Biochemist: The target is riboflavin kinase from Methanobacteriaceae: MKFEGKVTSGLRKAGGFIQKEVYQEQYLDKLGFKPYPGTLNIKLNKGVDINIKKKYEKRLKIIEGNNELGDVYFLMASISNDKTTTNGAILFPTKTVHKFDTLEFVSEEKLRDSMKLNDDSKVVISI

The starting binder is a nanobody, numbered sequentially: EVQLVESGGGVVQPGGSLRLSCVASRITYRLPFMAWYRQTPGNQRDWLATISNTGRTYYADSVKGRFTVSRDNAKNTVYLQMNSLRPEDTALYYCRDYFYDYWGQGTLVTVSS

Backbone model:
């Protein structure tokens, strides 16, 4: 299934929690890649009325936290613009400040650089 | 719908080499992240190596320096070159697609004198 959206600036930096040791040791076994320590935020287009986390619940991968850090859920996905397609995952942290229609995407690379993305750049998420 | 098929397993003496192949068929998309695992009876599958669609590779400490993962995207094939094999490398070897969690049926490697 494909979802259209636009790149947006997030309210927080995700790089710090991605690098936490409790998560780092699980990435390769559970995701098959080590995420770049930063997320790309994507605001889904109007009319998207889908709780993606619930819809794909059986495909979620859980990176377990500890006493201080919550579990983080990942859904393997790809992201495209008009030139390239890059593979990675949508992440769903236990706590989020984003609205229901905003996704956080991670890849092996810093996607703003590798895909030449700026705020409002059009992207397609494929799940 | 995607089918992963491992091949290249067999019997080899300690210190020998084998090259495993994992061919993906019935693909409507390019597989992004592929890995090799192995399993001995009564144990969970152990991760060995991963290769991304861009060619980055990662290895478990137990095989680093002896095993090499590579891919040929034109053939939808991932390889595991295994050198300096030891009896403890005896196992059923599987490839895995992380995107949809497809697994092959495995190919048996036996290292015995």
């Amino acid at each position: 299934m494909k979802f259209e959206g636009k790149v947006t600036s997030g309210l927080r930096k995700a790089g710090g929690f991605i690098q936490k040791e409790v998560y780092q040791e699980q990435y390769l076994d559970k995701l098959g890649f080590k995420p770049y320590p930063g997320t790309l935020n994507i605001k889904l287009n109007k009319g998207v009325d889908i709780n993606i986390k619930k819809k794909y619940e059986k495909r979620l991968k859980i990176i377990e936290g500890n006493n201080e850090l919550g579990d983080v859920y990942f859904l393997m996905a790809s992201i495209s613009n008009d030139k390239t397609t890059t593979n990675g995952a949508i992440l769903f942290p236990t706590k989020t400040v984003h609205k229901f229609d905003t996704l956080e995407f991670v890849s092996e690379e810093k996607l703003r650089d590798s895909m030449k993305l700026n705020d409002d750049s059009k992207v397609v998420i494929s799940i | 719908e995607v089918q992963l098929v491992e091949s290249g397993g067999g019997v080899v003496q300690p210190g020998g080499s084998l090259r495993l192949s994992c061919v993906a068929s019935r693909i409507t998309y390019r597989l992004p992240f592929m890995a090799w695992y192995r399993q001995t009876p009564g144990n969970q599958r152990d991760w060995l190596a991963t290769i991304s669609n861009t060619g980055r590779t990662y290895y478990a400490d137990s095989v680093k320096g002896r095993f090499t993962v590579s891919r040929d995207n034109a053939k939808n094939t991932v390889y595991l070159q295994m050198n300096s094999l030891r009896p403890e490398d005896t196992a059923l070897y599987y490839c895995r697609d992380y995107f949809y969690d497809y697994w092959g049926q495995g190919t048996l490697v036996t290292v015995s004198s």

Structural biologist: All structures and binding outcomes here are predicted from modeled complexes, not measured.

Biochemist: Does R56Y, in the binder's CDR2, weaken the interaction?

Structural biologist: Yes, the predicted interaction weakens. Arg56 rests against the target's Glu108; tyrosine keeps that contact and adds a hydrogen bond to Glu109. Contacts alone don't explain the drop, though losing a positive charge beside two glutamates may matter.

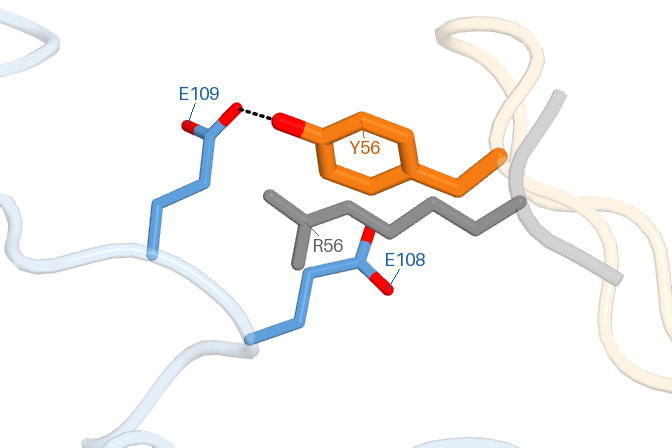
R56Y beside target Glu108 and Glu109, with the old side chain gray, the new one orange and target residues blue. Only one of the repeated predictions is pictured each time, with dashes for its possible hydrogen bonds; the text goes by what most predictions agree on, which may be fewer bonds.

Biochemist: Would F99L, Y100F and D101K together in CDR3 strengthen the grip?

Structural biologist: No, the predicted grip is far weaker, with no reliable docking. In the parent, these positions meet the target's Met76, Ala77, Arg59 and Lys61. Replacing Asp101's salt bridge to Lys61 with a like charge could repel, but the three effects are inseparable.

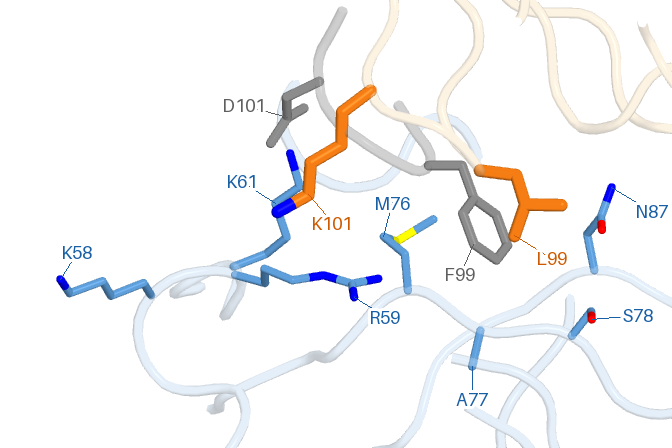
F99L and D101K near target Lys61, Met76 and Ala77.

Biochemist: Can F99W alone out-bind the parent?

Structural biologist: Yes, it is predicted to, and becomes the new parent. Tryptophan keeps phenylalanine's contacts with the target's Met76 and Ala77 and extends to Ser78 and Ile127. Its larger ring probably covers this partly nonpolar patch better.

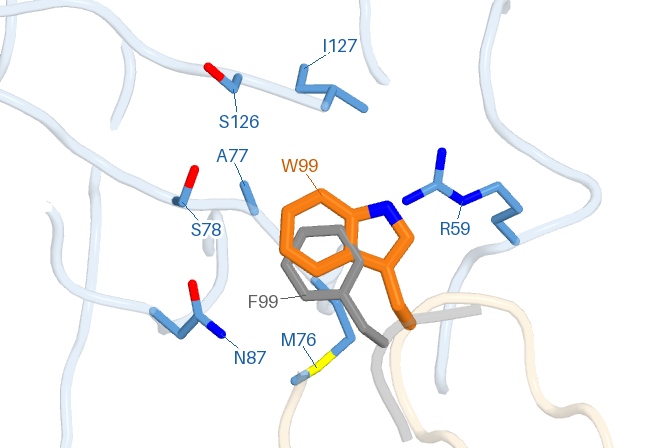
F99W with target Met76, Ala77, Ser78 and Ile127.

Biochemist: Could F33E in CDR1, with S52D and R96A, give a tighter hold?

Structural biologist: No, the modeled hold is far looser, and no placement is convincing. The binder's Phe33 ordinarily lies against the target's Phe33, Met76 and Asn87, while Ser52 hydrogen-bonds to target Glu108 and Arg96 to the backbone of target Asp29. Acids beside a greasy patch and a glutamate are plausible liabilities, though neither is isolated.

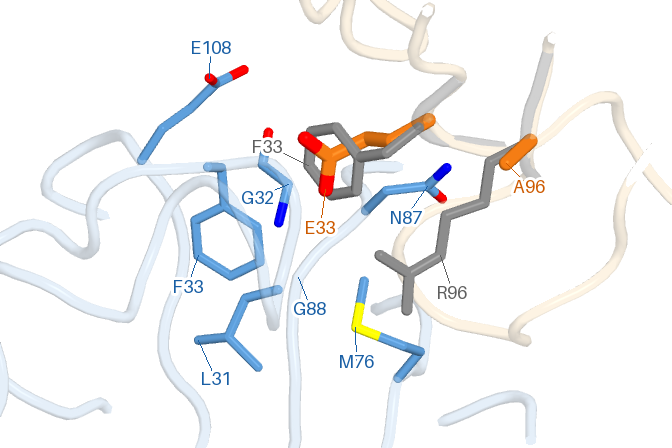
F33E and R96A, overlaid on the parent's pose, near target Phe33, Met76 and Glu108.

Biochemist: How would W99Y change engagement?

Structural biologist: It weakens predicted engagement. Tyrosine hydrogen-bonds to the backbone of the target's Ser126 but gives up Met76, Ser78 and Ile127, and the binder's Tyr58 loses its bond to target Glu108. Broad packing seems worth more here than a new polar contact, so tryptophan stays.

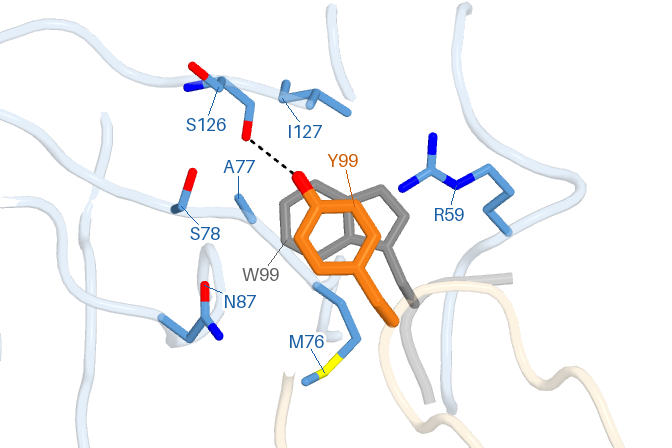
W99Y with target Met76, Ala77 and Ser126.

Biochemist: Does Y29R, in CDR1, weaken the interaction?

Structural biologist: No, the predicted interaction tightens, and we keep the mutation. Tyr29 has no consistent partner, whereas the long, flexible arginine hydrogen-bonds to the target's Asn87. The binder's Pro32 also settles against Asn87. These gains apparently outweigh lost contacts, including those with target Ile127 and Arg59.

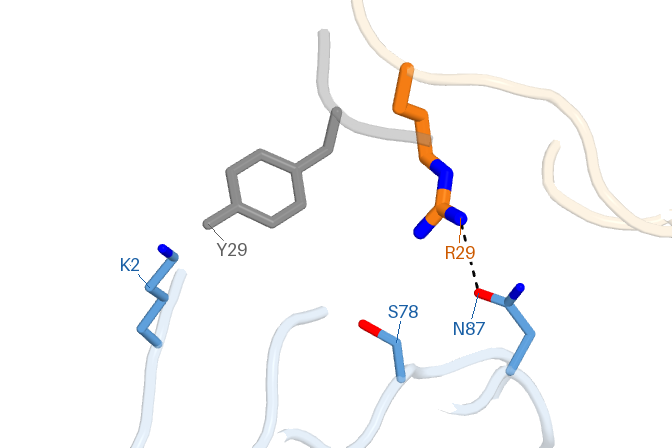
Y29R near target Lys2, Ser78 and Asn87.

Biochemist: Would R56Y strengthen the grip of this parent?

Structural biologist: No, predicted binding stays roughly level, so arginine remains. Here Arg56 makes a salt bridge and a hydrogen bond with the target's Glu108, while tyrosine only leans on it. The contacts don't reveal why that costs so little.

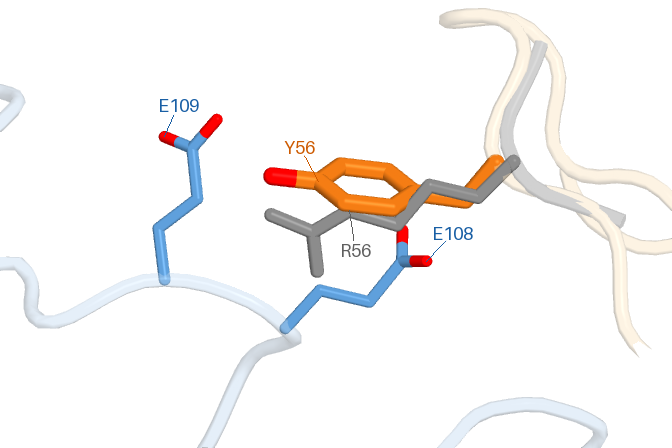
R56Y beside target Glu108 and Glu109.

Biochemist: Can Y58V, in CDR2, out-bind the parent?

Structural biologist: No, it falls short in the prediction. Tyr58 touches the target's Leu28 and Lys34 and hydrogen-bonds to Glu108; the short valine reaches only Leu28. The binder's Arg29 also loses its bond to target Asn87, so the cost may not be purely local.

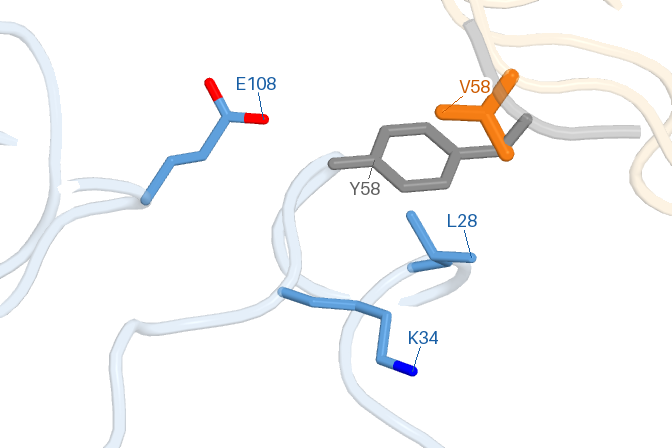
Y58V with target Leu28, Lys34 and Glu108.

Biochemist: Could Y100F by itself tighten the hold?

Structural biologist: No, the computed hold is much looser. Tyr100 only grazes the target's Arg59, and phenylalanine sits closer against it. The binder's Arg29, Pro32 and Trp99 all lose target Asn87, although Asn53 gains it. Why removing one hydroxyl costs so much is unclear.

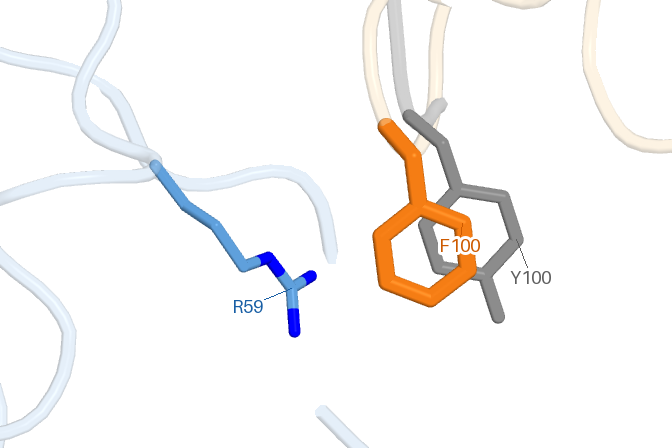
Y100F beside target Arg59.

Biochemist: How would T54N, R56Y and Y98H together change engagement?

Structural biologist: They strengthen predicted engagement, and all three carry forward. Asn54, like threonine, stays at the fringe. Tyr56 trades the salt bridge for packing on the target's Glu108 and Glu109, with a hydrogen bond to Glu109. In CDR3, the smaller His98 loses target Leu28 and Lys30 but keeps Asp29, Leu31, Gly32 and a backbone bond to Lys61. No single mutation can take the credit.

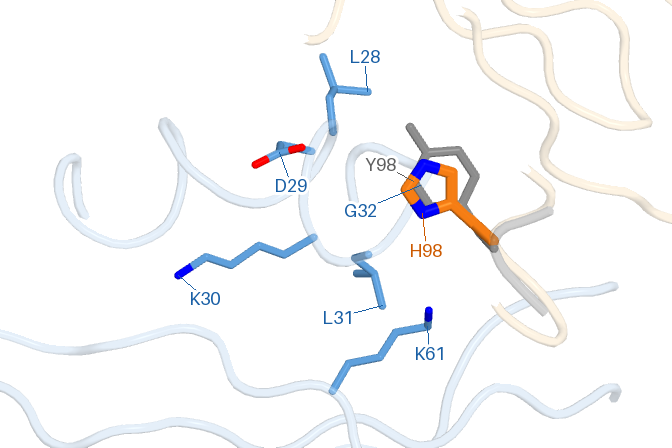
Y98H along target Leu28 to Gly32 and Lys61.

Biochemist: Do F33I, Y58K and D101Q weaken the interaction?

Structural biologist: Yes, drastically in the prediction, which finds no dependable binding mode. The binder gives up the ring lying on target Phe33 and Met76, the tyrosine bonded to target Glu108, and the charge paired with target Lys61. Any or all could matter.

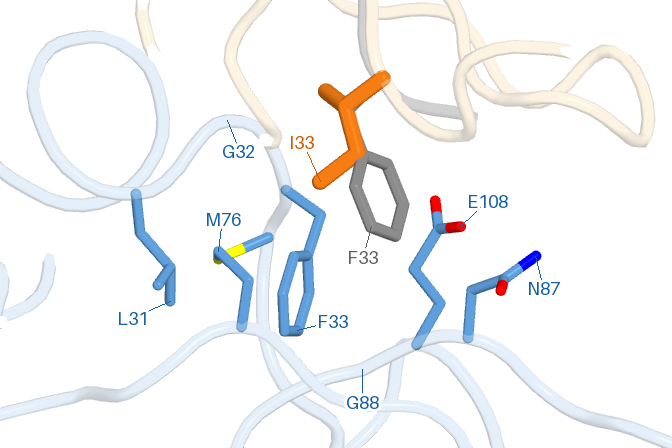
F33I, overlaid on the parent's pose, near target Phe33, Met76 and Asn87.

Biochemist: Would S52Y, in CDR2, strengthen the grip?

Structural biologist: No, it greatly weakens the predicted grip, leaving the docking uncertain. Ser52 hydrogen-bonds to the target's Glu108 with a very short side chain. Tyrosine has a hydroxyl too, but its ring probably doesn't fit.

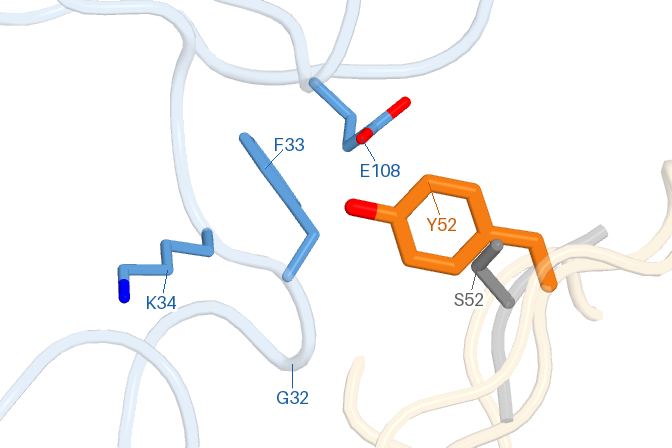
S52Y near target Gly32, Phe33, Lys34 and Glu108.

Biochemist: Can a variant with N54S, R96N and H98N out-bind the parent?

Structural biologist: No, it is predicted to fall far short, without a credible pose. Position 54 is peripheral, but Arg96 and His98 both hold the target's loop and helix region around Asp29. Asparagines may lack the reach and surface for that, though these changes aren't separated.

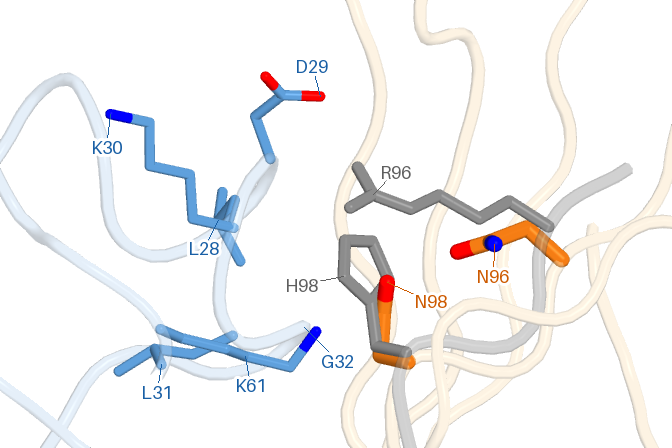
H98N and R96N near target Asp29, Leu31 and Lys61.

Biochemist: Could D101S give a tighter hold?

Structural biologist: No, the predicted hold stays similar, and aspartate is retained. Serine loses the salt bridge to the target's Lys61, but the binder's Arg96 also no longer sits near that lysine. Less repulsion may offset less attraction.

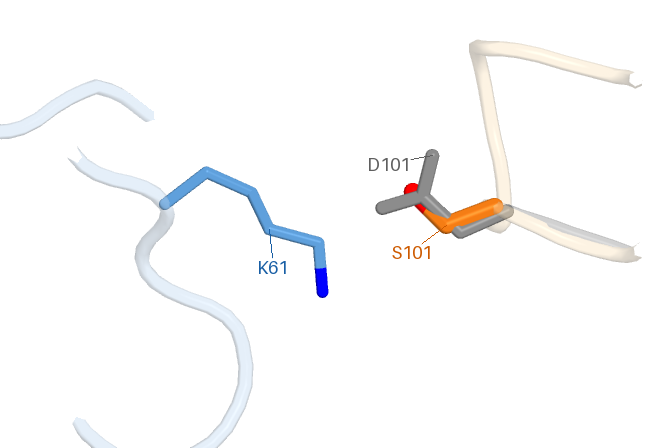
D101S beside target Lys61.

Biochemist: How would S52N, Y58Q and D101E change engagement?

Structural biologist: They sharply weaken modeled engagement. Asn52 still bonds to the target's Glu108, and Glu101 still pairs with Lys61. However, Gln58 keeps only target Leu28, and the binder's Tyr56 loses both glutamates. A disturbed CDR2 may be responsible, but I can't single out a mutation.

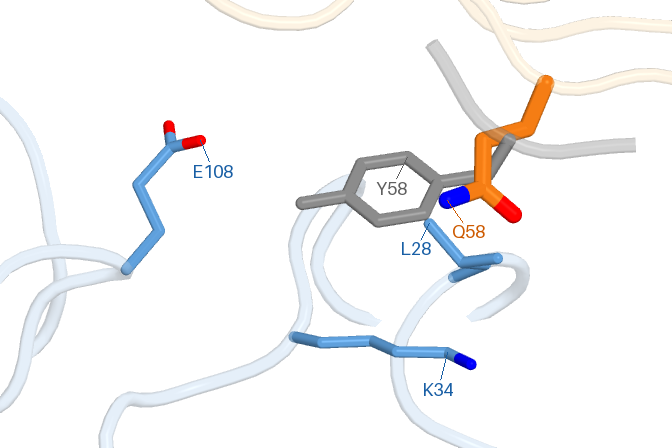
Y58Q with target Leu28, Lys34 and Glu108.

Biochemist: Does R96P, in CDR3, weaken the interaction?

Structural biologist: Yes, the predicted loss is large. Proline cannot make arginine's hydrogen bond to the backbone of target Asp29, and it may distort the loop's base. CDR1 also loses contacts with the target's Asn87 and Met76.

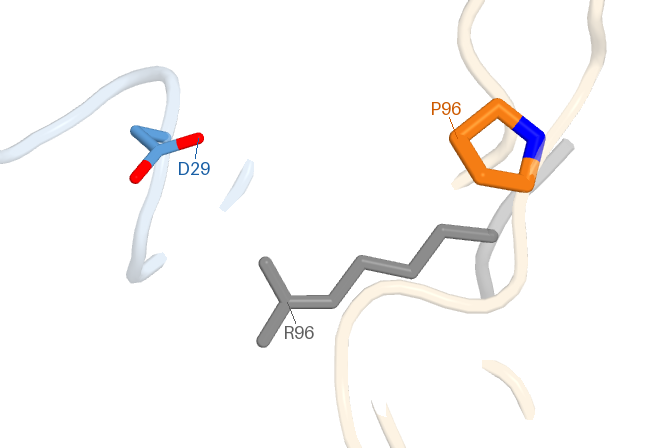
R96P near target Asp29.

Biochemist: Would F33L, Y56Q and Y58F strengthen the grip?

Structural biologist: No, the computed grip is much weaker. Leu33 merely brushes the patch that phenylalanine covers. Gln56 bonds to the target's Glu108 but loses Glu109, and Phe58, lacking a hydroxyl, keeps only target Leu28. The losses may add up.

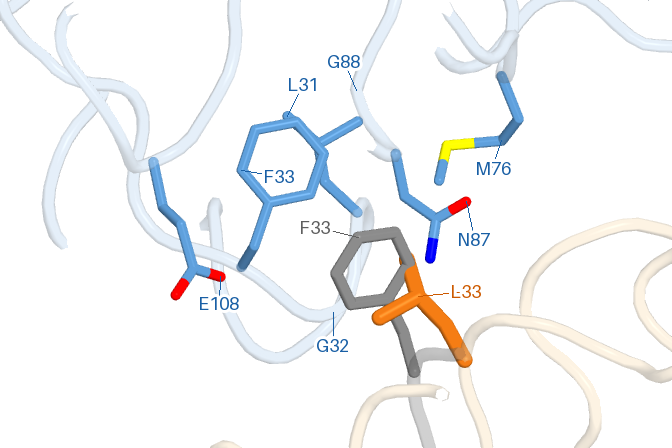
F33L near target Gly32, Phe33 and Met76.

Biochemist: Can Y58N out-bind the parent?

Structural biologist: No, it roughly ties in the prediction, so tyrosine stays. Like valine, asparagine keeps only the target's Leu28. Here, though, the binder's Phe33 and Thr50 gain contacts with target Gly88 and Gly32, and His98 swaps its bond to target Lys61 for one to Lys30. Those shifts may compensate.

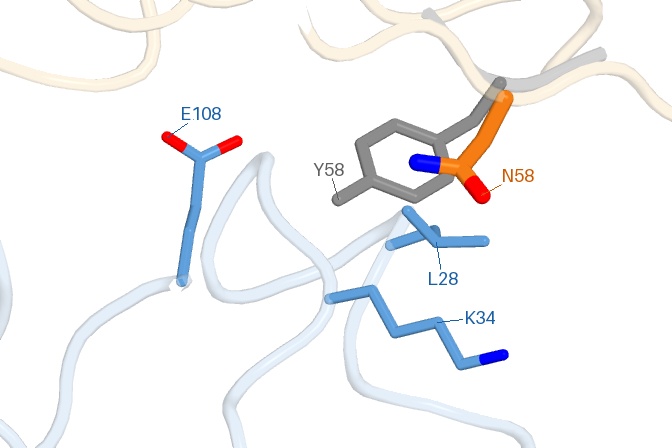
Y58N with target Leu28, Lys34 and Glu108.

Biochemist: Which design comes out best overall?

Structural biologist: The one carrying Y29R, T54N, R56Y, Y98H and F99W, predicted to bind far better than the start, with a confidently modeled interface: EVQLVESGGGVVQPGGSLRLSCVASRITRRLPFMAWYRQTPGNQRDWLATISNNGYTYYADSVKGRFTVSRDNAKNTVYLQMNSLRPEDTALYYCRDHWYDYWGQGTLVTVSS

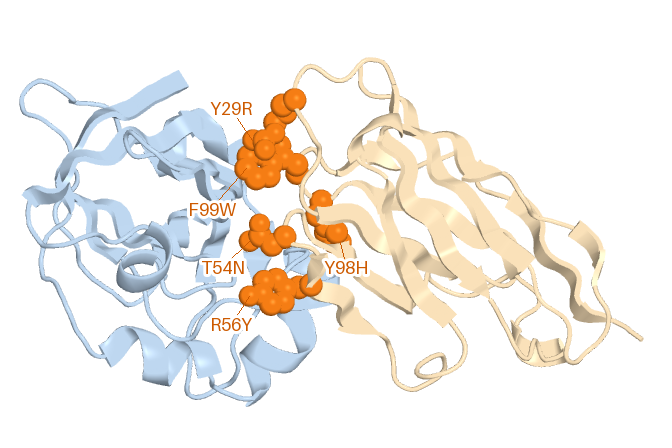
The final complex, with the target pale blue, the binder pale orange and side chains that differ from the start as orange spheres.

Biochemist: What does this target want from a binder?

Structural biologist: The predictions favor aromatic cover around the target's Met76, ringed by hydrogen bonds. Tryptophan does best of the residues tried at binder position 99, and Phe33 lies on the same patch, though it is only ever replaced alongside other mutations. They also favor Arg29 reaching target Asn87, a small Ser52 facing target Glu108, and Arg96 bonding to target Asp29. The unchanged framework residues Tyr37 and Trp47 hold the target's Asp29 and Leu28.

Tyr56 and His98 are supported as a package with Asn54. Position 58 tolerates asparagine in one parent but not valine in another, and Asp101's salt bridge looks dispensable. The predictions argue against a bulky ring at 52, proline at 96, phenylalanine at 100, and replacing several contacting residues at once, which usually does badly here.